# Designing a nanobody against a Staphylococcus DUF1798 domain-containing protein

Target, the DUF1798 domain-containing protein: MTERPFQQLLADISEVESRYIAAREGQQYDFNNDIVPFVGQIDAHLTQTEQATQQFIAQRERIETLLKTLSVSCHDARTSKKQFYDQLKTIKHDIMTIMQ

Starting nanobody, numbered sequentially along the chain: EVQLVESGGGLVQPGGSLRLSCAASGRTSSILAMAWFRQAPGQEREFVAGISLDDGKTLYADSVRGRFTNSRDNSKNTLYLQMNSLRAEDTAVYYCAAGLPLYSADLPDSSKYVYWGQGTLVTVSS

The predicted pose of the binder on its target:
């Protein structure tokens, strides 16, 4: 099991959380200069996990679905705190399951 | 990078039907929504219909509700617009767009769309 692409996703989750905290504290993000490039970076990292393993398809799909949404929603202070952290917890659990 | 290619435009009589297609290729995993916009000569571009790719929810402009149906295939790479009961005021260039609207209410906001097709002309001749 190749773990490096999933370790990158753990770092991405930390950055997603950091951006959300900043957004709730008043940080404004520019759509073209801040949000779009970040979304593209996360997508590229997710694509690398497809190359790393053919196992854990359900977990990978859930990680992909949730992290794509979070990579946009973390920039919006209106994002529910409960929903945000529930989704992060789910992704982290799935990543740890794959990396065992 | 995502490429969008529209097809299905043409000349049709009032009351007729057309089906537009938008084929998406490239890094389609990077988008959250797709939509149709249209622009008639001398008019500003206006929202027609949009769909959220995660849950399939669709929003329609009031002017087309009940006449147009937005749908997509199971691969999620092709968006369709079935246009029924066409009227002269539906004459426009129709554009497919893909982007990052987060909520259904954001679907009409053209500034949330990153990729745009070249457009397909629909002419409703009265």

Nothing here is measured in a lab: every structure and every outcome is a computed prediction.

## 1. Ser29Pro

In the binder's CDR1 loop, Ser29 hydrogen-bonds to target Asp43 and, through the backbone, to target Lys68. How does proline compare?

Prediction: Binding is stronger, and this variant becomes the parent, the design that further swaps build on. Pro29 only grazes Asp43 and Lys68, so contacts do not explain the gain. Proline's ring may hold the loop in a useful shape.

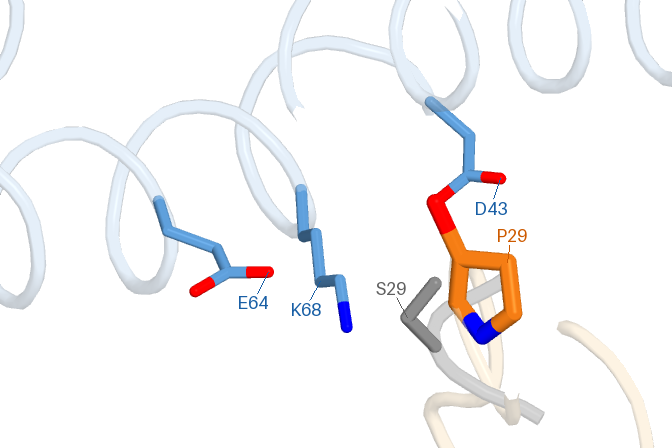
Ser29Pro near target Asp43, Glu64 and Lys68, with the old side chain gray, the new one orange and target residues blue. Dashes in these pictures mark polar contacts in a single prediction; the text follows the consensus of the predictions, so the two can differ.

## 2. Pro29Ala/Tyr103Arg

Binder Pro29 brushes target Asp43 and Lys68, while Tyr103 in CDR3 rests against target Arg78. What do alanine and arginine do here?

Prediction: The calculation strongly disfavors the pair and finds no reliable binding arrangement. Arg103 may repel Arg78, and alanine may loosen CDR1, but the two effects cannot be separated.

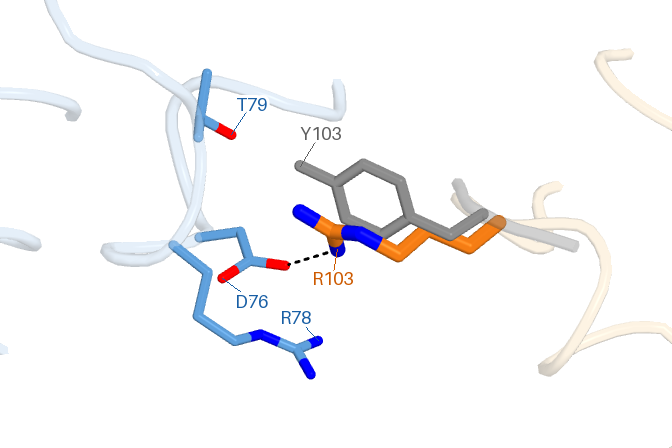
Tyr103Arg with target Asp76, Arg78 and Thr79.

## 3. Arg27Gln/Ser30Asn

In CDR1, Arg27 lies against target Thr47 and hydrogen-bonds to it, and Ser30 lightly touches target Val39, Asp43 and Lys68. How do two amide side chains fare?

Prediction: Binding is weaker, so the parent stays. Asn30 settles against Val39 and Lys68 and hydrogen-bonds to the Lys68 backbone, but Gln27 makes no lasting contact. Losing arginine's reach and charge may outweigh what asparagine adds.

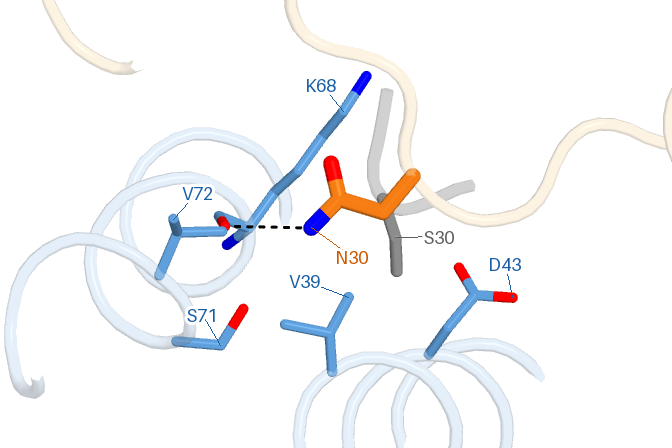
Ser30Asn with target Val39, Asp43, Lys68 and Val72.

## 4. Leu100His/Asp106Asn

In CDR3, Leu100 nestles against target Phe31, Val39 and Val72, and Asp106 forms a salt bridge with target Arg78. What happens with histidine and asparagine?

Prediction: The loss is large, and the binder cannot be placed with confidence. Histidine brings polar atoms to a hydrophobic patch, while asparagine lacks the charge for a salt bridge. Either could be responsible.

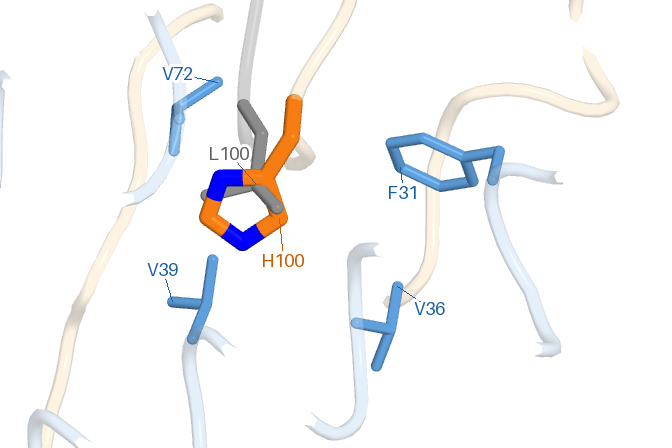
Leu100His with target Phe31, Val36, Val39 and Val72.

## 5. Leu32Phe/Ser111Arg

Leu32 in CDR1 sits against target Val72, and Ser111 in CDR3 skims target Phe31. What is the effect of enlarging both?

Prediction: Binding is much weaker. Phe32 spreads over target Lys68, Thr69 and Val72, Arg111 still only skims Phe31, and binder Leu102 loses its contact with target Asp76. The added bulk may shift how the binder sits.

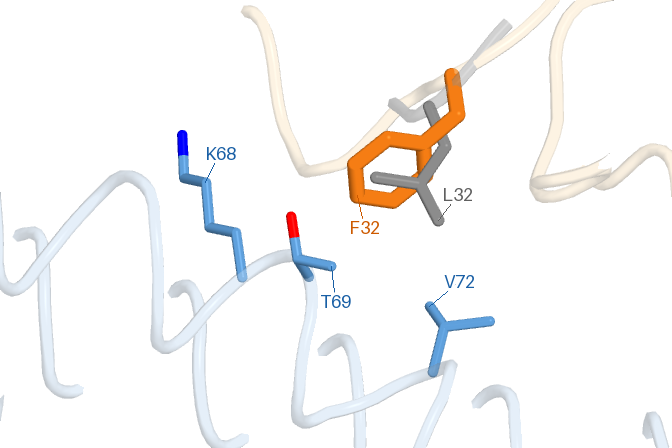
Leu32Phe with target Lys68, Thr69 and Val72.

## 6. Arg27Tyr/Leu32Met

Binder Arg27 hydrogen-bonds to target Thr47, and Leu32 leans on target Val72. How do an aromatic ring and a flexible, unbranched chain compare?

Prediction: This variant is strongly disfavored. Tyr27 rests on target Asp43 in place of the Thr47 bond, and Met32 makes only faint contact with target Lys68, Thr69 and Val72. Both swaps give up a defined contact, so both may contribute.

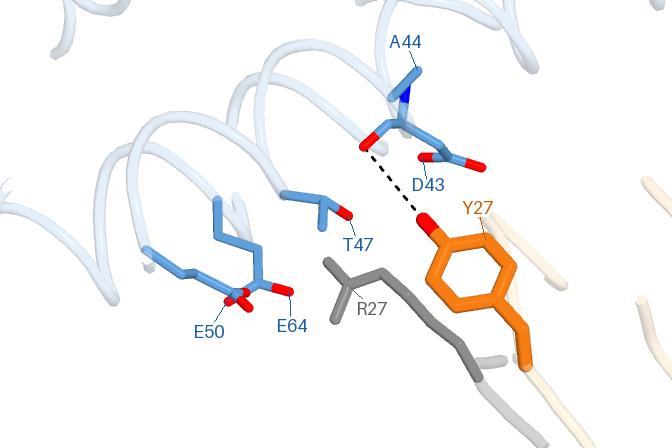
Arg27Tyr with target Asp43, Thr47 and Glu50.

## 7. Leu100Gly

Binder Leu100 covers target Phe31, Val39 and Val72. What follows when this side chain is removed and nothing else changes?

Prediction: A large loss follows, with no dependable model of the complex. Glycine probably leaves the hydrophobic patch uncovered, and it may also make CDR3 more mobile.

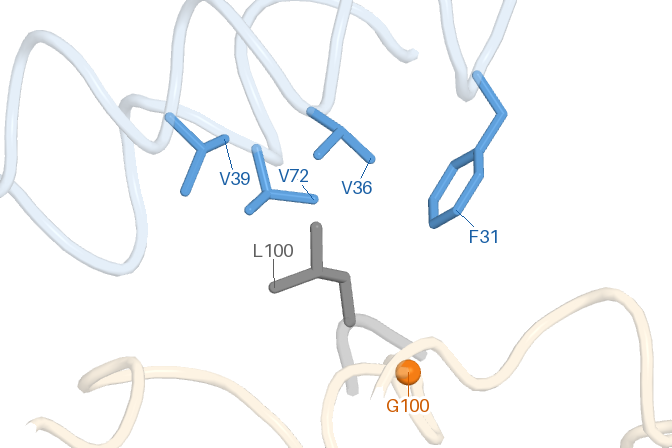
Leu100Gly, overlaid on the parent's pose, with target Phe31, Val36, Val39 and Val72.

## 8. Ser30Asp/Leu102Tyr

Binder Ser30 lies lightly against target Val39, Asp43 and Lys68, while Leu102 in CDR3 meets target Val72, Ser73 and Asp76. How are an acid and a larger ring received?

Prediction: Binding is far weaker, and the binder's position becomes uncertain. Asp30 could pair with Lys68, but it could also repel Asp43, and Tyr102 may be too large for its site. The pair does not show which swap matters more.

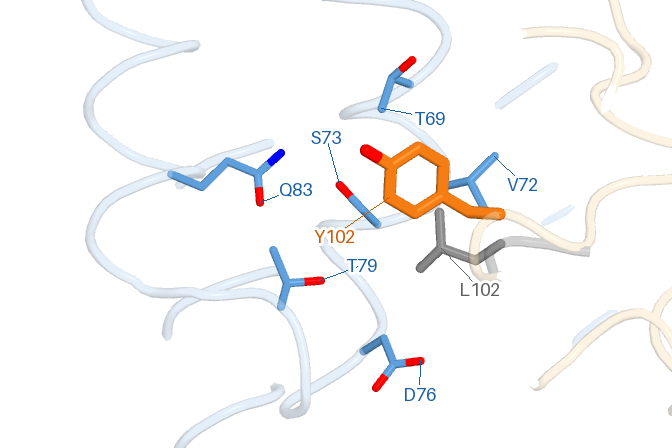
Leu102Tyr with target Val72, Ser73 and Asp76.

## 9. Leu100Val

Valine is hydrophobic like leucine but one carbon shorter. How does it serve at binder position 100, where leucine meets target Phe31, Val39 and Val72?

Prediction: The calculation strongly disfavors it and settles on no convincing arrangement. Hydrophobicity alone seems insufficient. Taken with the glycine variant, this suggests that the patch needs leucine's length and shape.

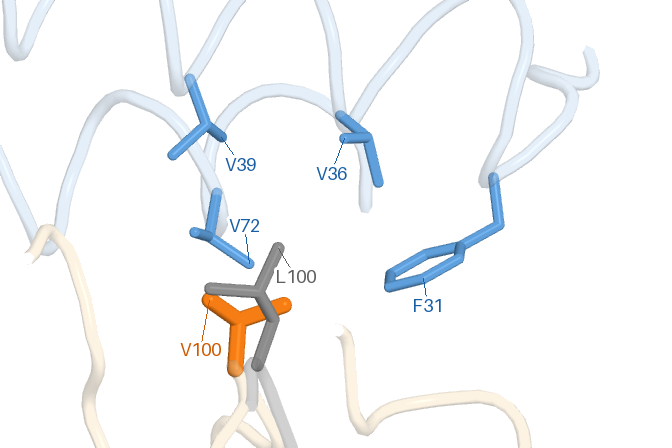
Leu100Val with target Phe31, Val36, Val39 and Val72.

## 10. Ser111Leu

Binder Ser111 makes only glancing contact with target Phe31. What does a hydrophobic side chain do at this edge of the interface?

Prediction: It brings a large loss, and no trustworthy binding arrangement emerges. So faint an original contact does not explain the result. Serine may instead help CDR3 keep its shape.

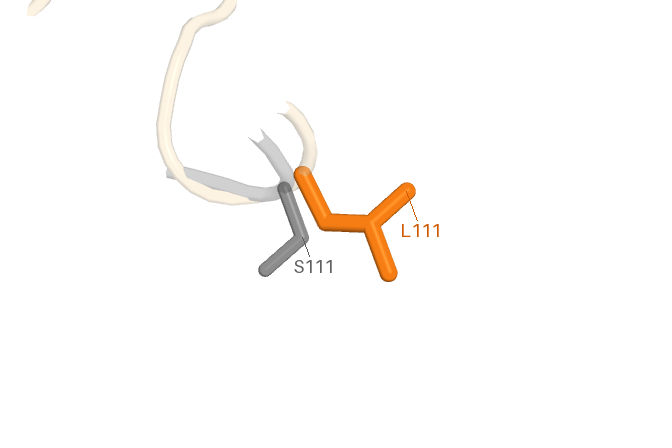
Ser111Leu, overlaid on the parent's pose, with no target residue near enough to draw.

## 11. Asp54Arg/Tyr103Phe

Asp54 in CDR2 has no consistent contact with the target, and Tyr103 in CDR3 lies against target Arg78. What comes of reversing the first residue's charge and removing the second's hydroxyl?

Prediction: Binding is stronger, and both swaps pass into the new parent. Arg54 reaches target Thr69, while Phe103 keeps the contact with Arg78. Arginine's length may bring CDR2 into the interface, and the ring seems sufficient without its hydroxyl, though neither swap can be credited alone.

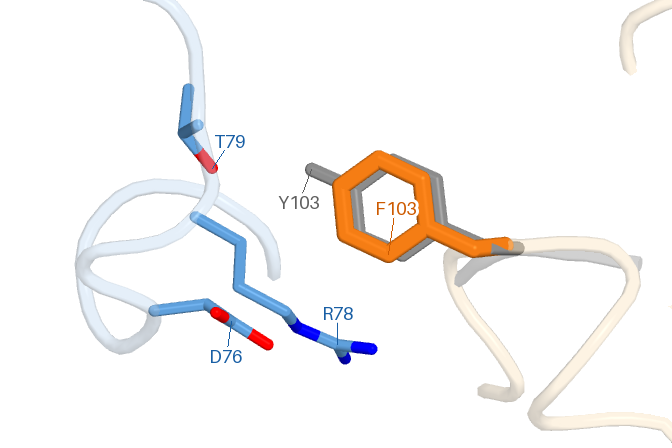
Tyr103Phe with target Asp76, Arg78 and Thr79.

## 12. Thr28Ile/Pro29Asn

In this parent's CDR1, Thr28 grazes target Asp43, and Pro29 has a backbone hydrogen bond with target Lys68. How do isoleucine and asparagine compare?

Prediction: The result is a loss, and the parent stays. Ile28 finds no stable partner, while Asn29 keeps the Lys68 bond and adds one to target Glu64. Binder Arg27 gains a salt bridge with Asp43, but binder Ser30 loses its hydrogen bond to that residue. The new polar contacts may not make up for losing proline's rigidity, although Ile28 could also be at fault.

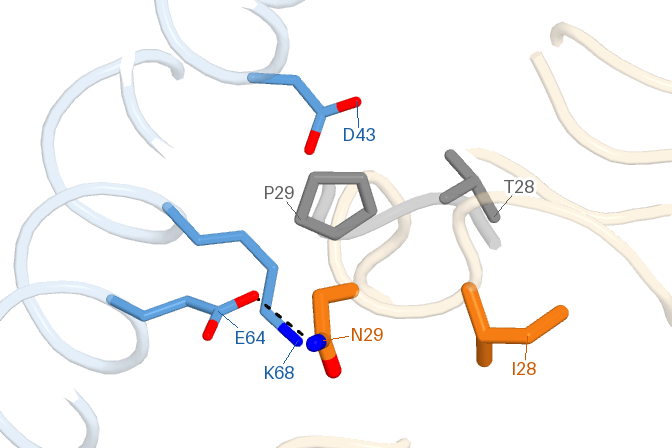
Thr28Ile/Pro29Asn with target Asp43, Glu64 and Lys68.

## 13. Arg27Ile/Leu32Val

Binder Arg27 forms a salt bridge with target Glu50 in this parent, and Leu32 still rests on target Val72. What do two shorter, branched hydrophobic residues do?

Prediction: Binding is much weaker, with no confidently modelled complex. Isoleucine cannot pair with an acid, and valine may fall short of Val72. Either change could account for the loss.

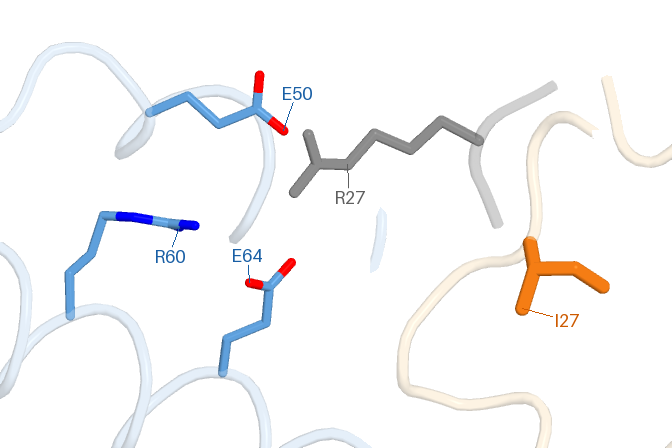
Arg27Ile, overlaid on the parent's pose, with target Glu50, Arg60 and Glu64.

## 14. Ser30Ile/Ser52Asn

Binder Ser30 hydrogen-bonds to target Asp43, while Ser52 in CDR2 makes no regular contact with the target. How does the design respond to isoleucine and asparagine?

Prediction: The calculation favors this variant, which becomes the parent. Ile30 fits against target Val39, Asp43 and Lys68, with a backbone hydrogen bond to Asp43, and binder Arg27 gains a salt bridge with Asp43. Asn52 stays out of steady contact. Isoleucine plausibly fills space beside Val39 and the carbon chain of Lys68, but an indirect effect of Asn52 cannot be excluded.

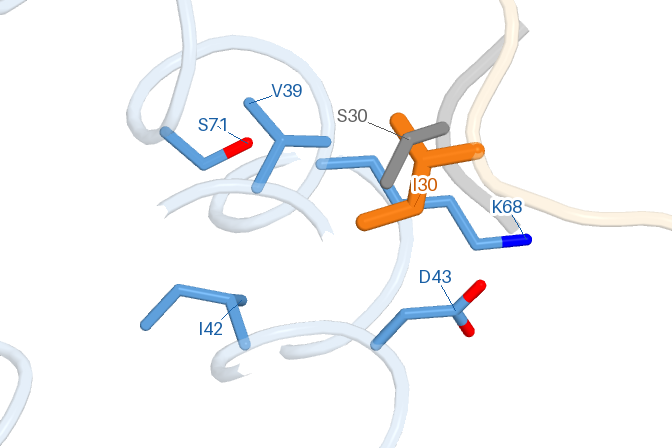
Ser30Ile with target Val39, Ile42, Asp43 and Lys68.

## 15. Leu32Phe

Binder Leu32 continues to lie against target Val72. What does phenylalanine do as the only swap in the new parent?

Prediction: It causes a large loss. Phe32 touches target Lys68, Thr69 and Val72, but binder Ile30 loses its backbone bond to target Asp43, binder Arg54 leaves Thr69, and binder Leu102 leaves target Asp76. The ring probably acts as a wedge, gaining contact locally while disturbing all three CDRs.

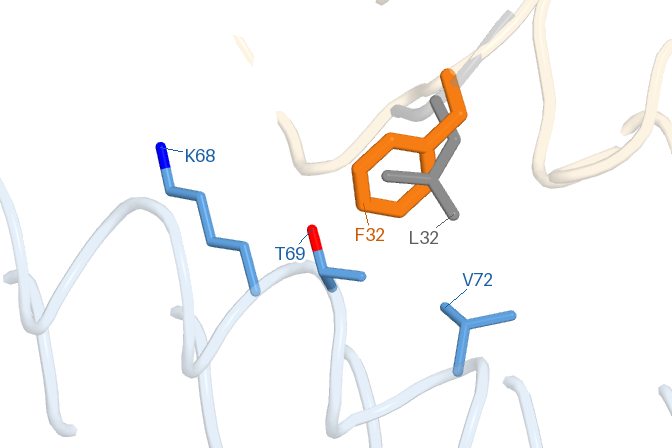
Leu32Phe with target Lys68, Thr69 and Val72.

## 16. Asp106Val/Ser111Thr

Binder Asp106 pairs with target Arg78, and Ser111 just reaches target Phe31. How do valine and threonine fare in these CDR3 positions?

Prediction: Binding is far weaker. Val106 has no lasting target contact, Thr111 touches Phe31 only lightly, and binder Leu102 slips off target Asp76. The missing salt bridge is a likely cause, but the leucine variant shows that position 111 can be sensitive too.

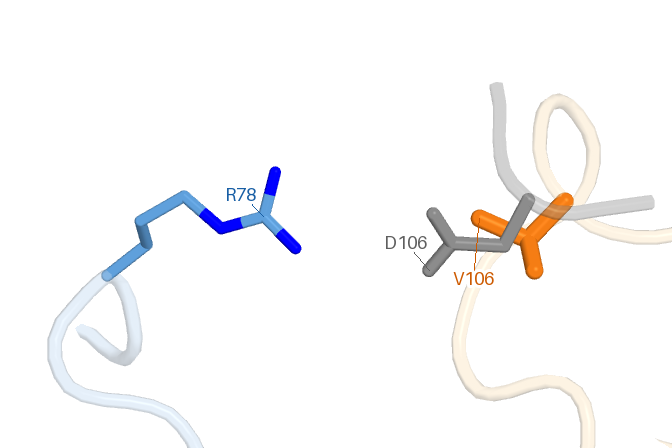
Asp106Val with target Arg78.

## 17. Leu32Phe/Val114Leu

Binder Leu32 contacts target Val72, and Val114 in CDR3 contacts target Phe31. What happens when phenylalanine at 32 is joined by a longer side chain at 114?

Prediction: The pair is strongly disfavored. Phe32 again meets target Lys68, Thr69 and Val72, and Leu114 reaches target Val36 as well as Phe31. Meanwhile, binder Arg27 and Ile30 lose their hydrogen bonds to target Thr47 and Asp43 respectively, and binder Arg54 leaves Thr69. Phe32 alone gives a large loss, so this says little about Leu114.

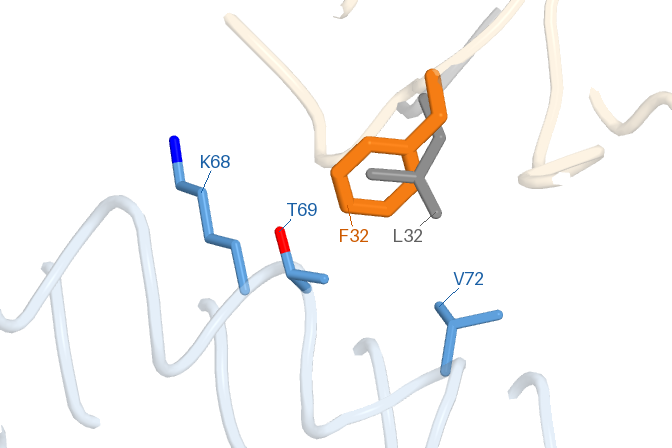
Leu32Phe with target Lys68, Thr69 and Val72.

## 18. Pro29Ala/Asp106Asn

Binder Pro29 now only brushes target Asp43, while Asp106 holds its salt bridge with target Arg78. What is the effect of opening the proline ring and neutralizing the acid?

Prediction: The loss is large, and the model cannot place the binder reliably. A looser CDR1, a missing charge pair or both may be to blame. Each swap also appears in an earlier disfavored pair, but neither is tested alone.

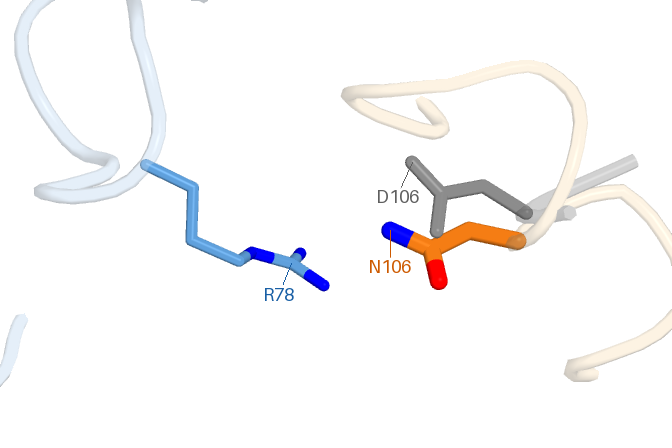
Asp106Asn with target Arg78.

## 19. Ile30Glu

Binder Ile30 lies against target Val39, Asp43 and Lys68, with a backbone bond to Asp43. How does glutamate fare between an acidic and a basic neighbor?

Prediction: Binding is much weaker, and the parent is kept. Glu30 puts its negative charge close to Asp43. Repulsion, along with the loss of isoleucine's hydrophobic fit, is the likely reason, which also agrees with the disfavored variant containing Asp30.

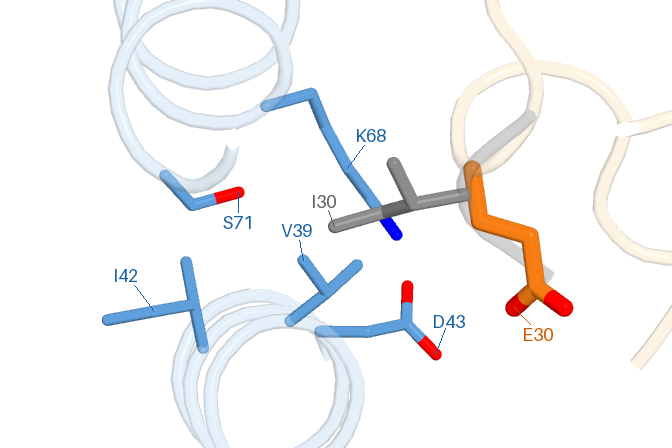
Ile30Glu with target Val39, Ile42, Asp43 and Lys68.

## What this target wants from a binder

The best design is variant 14, which carries Ser29Pro/Ser30Ile/Ser52Asn/Asp54Arg/Tyr103Phe. Its interface is modelled with confidence, and its predicted binding is far stronger than the starting nanobody's.

Final sequence: EVQLVESGGGLVQPGGSLRLSCAASGRTPIILAMAWFRQAPGQEREFVAGINLRDGKTLYADSVRGRFTNSRDNSKNTLYLQMNSLRAEDTAVYYCAAGLPLFSADLPDSSKYVYWGQGTLVTVSS

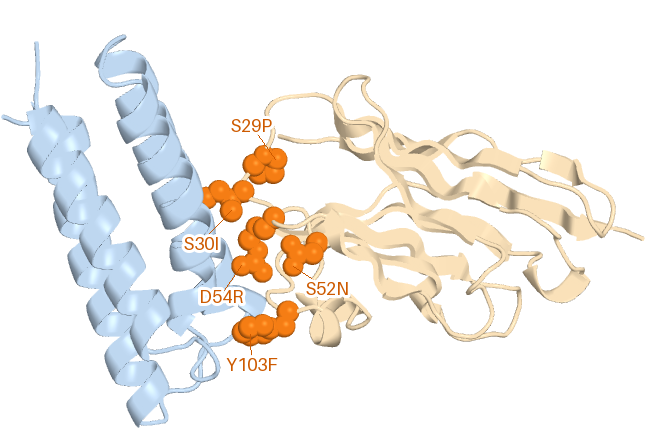
The final complex, with the target pale blue, the binder pale orange and the side chains that differ from the start shown as orange spheres.

The predictions favor closely sized hydrophobic side chains on the target's helices. Binder Leu100 covers target Phe31 and Val72, and Leu32 also meets Val72. The single swaps argue against shortening the first or giving the second an aromatic ring. Binder Lys112 and Val114 add contact with Phe31, while Leu102 lies against target Ser73 and Asp76.

Around target Asp43, the favored design has a rigid proline at binder position 29, a hydrophobic isoleucine at 30, and a long, positive arginine at 27 that pairs with Asp43 and hydrogen-bonds to target Thr47. At target Arg78, it has an aromatic ring at binder position 103 and an acid at 106, while binder Arg54 reaches target Thr69. The evidence for positions 27, 54, 102, 103 and 106 comes only from paired swaps and is less certain.

The calculations advise against an acid at binder position 30, beside target Asp43, and against enlarging binder Ser111, despite its slight contact. They favor side chains that fit while preserving their neighbors' interactions over those that simply touch more of the target.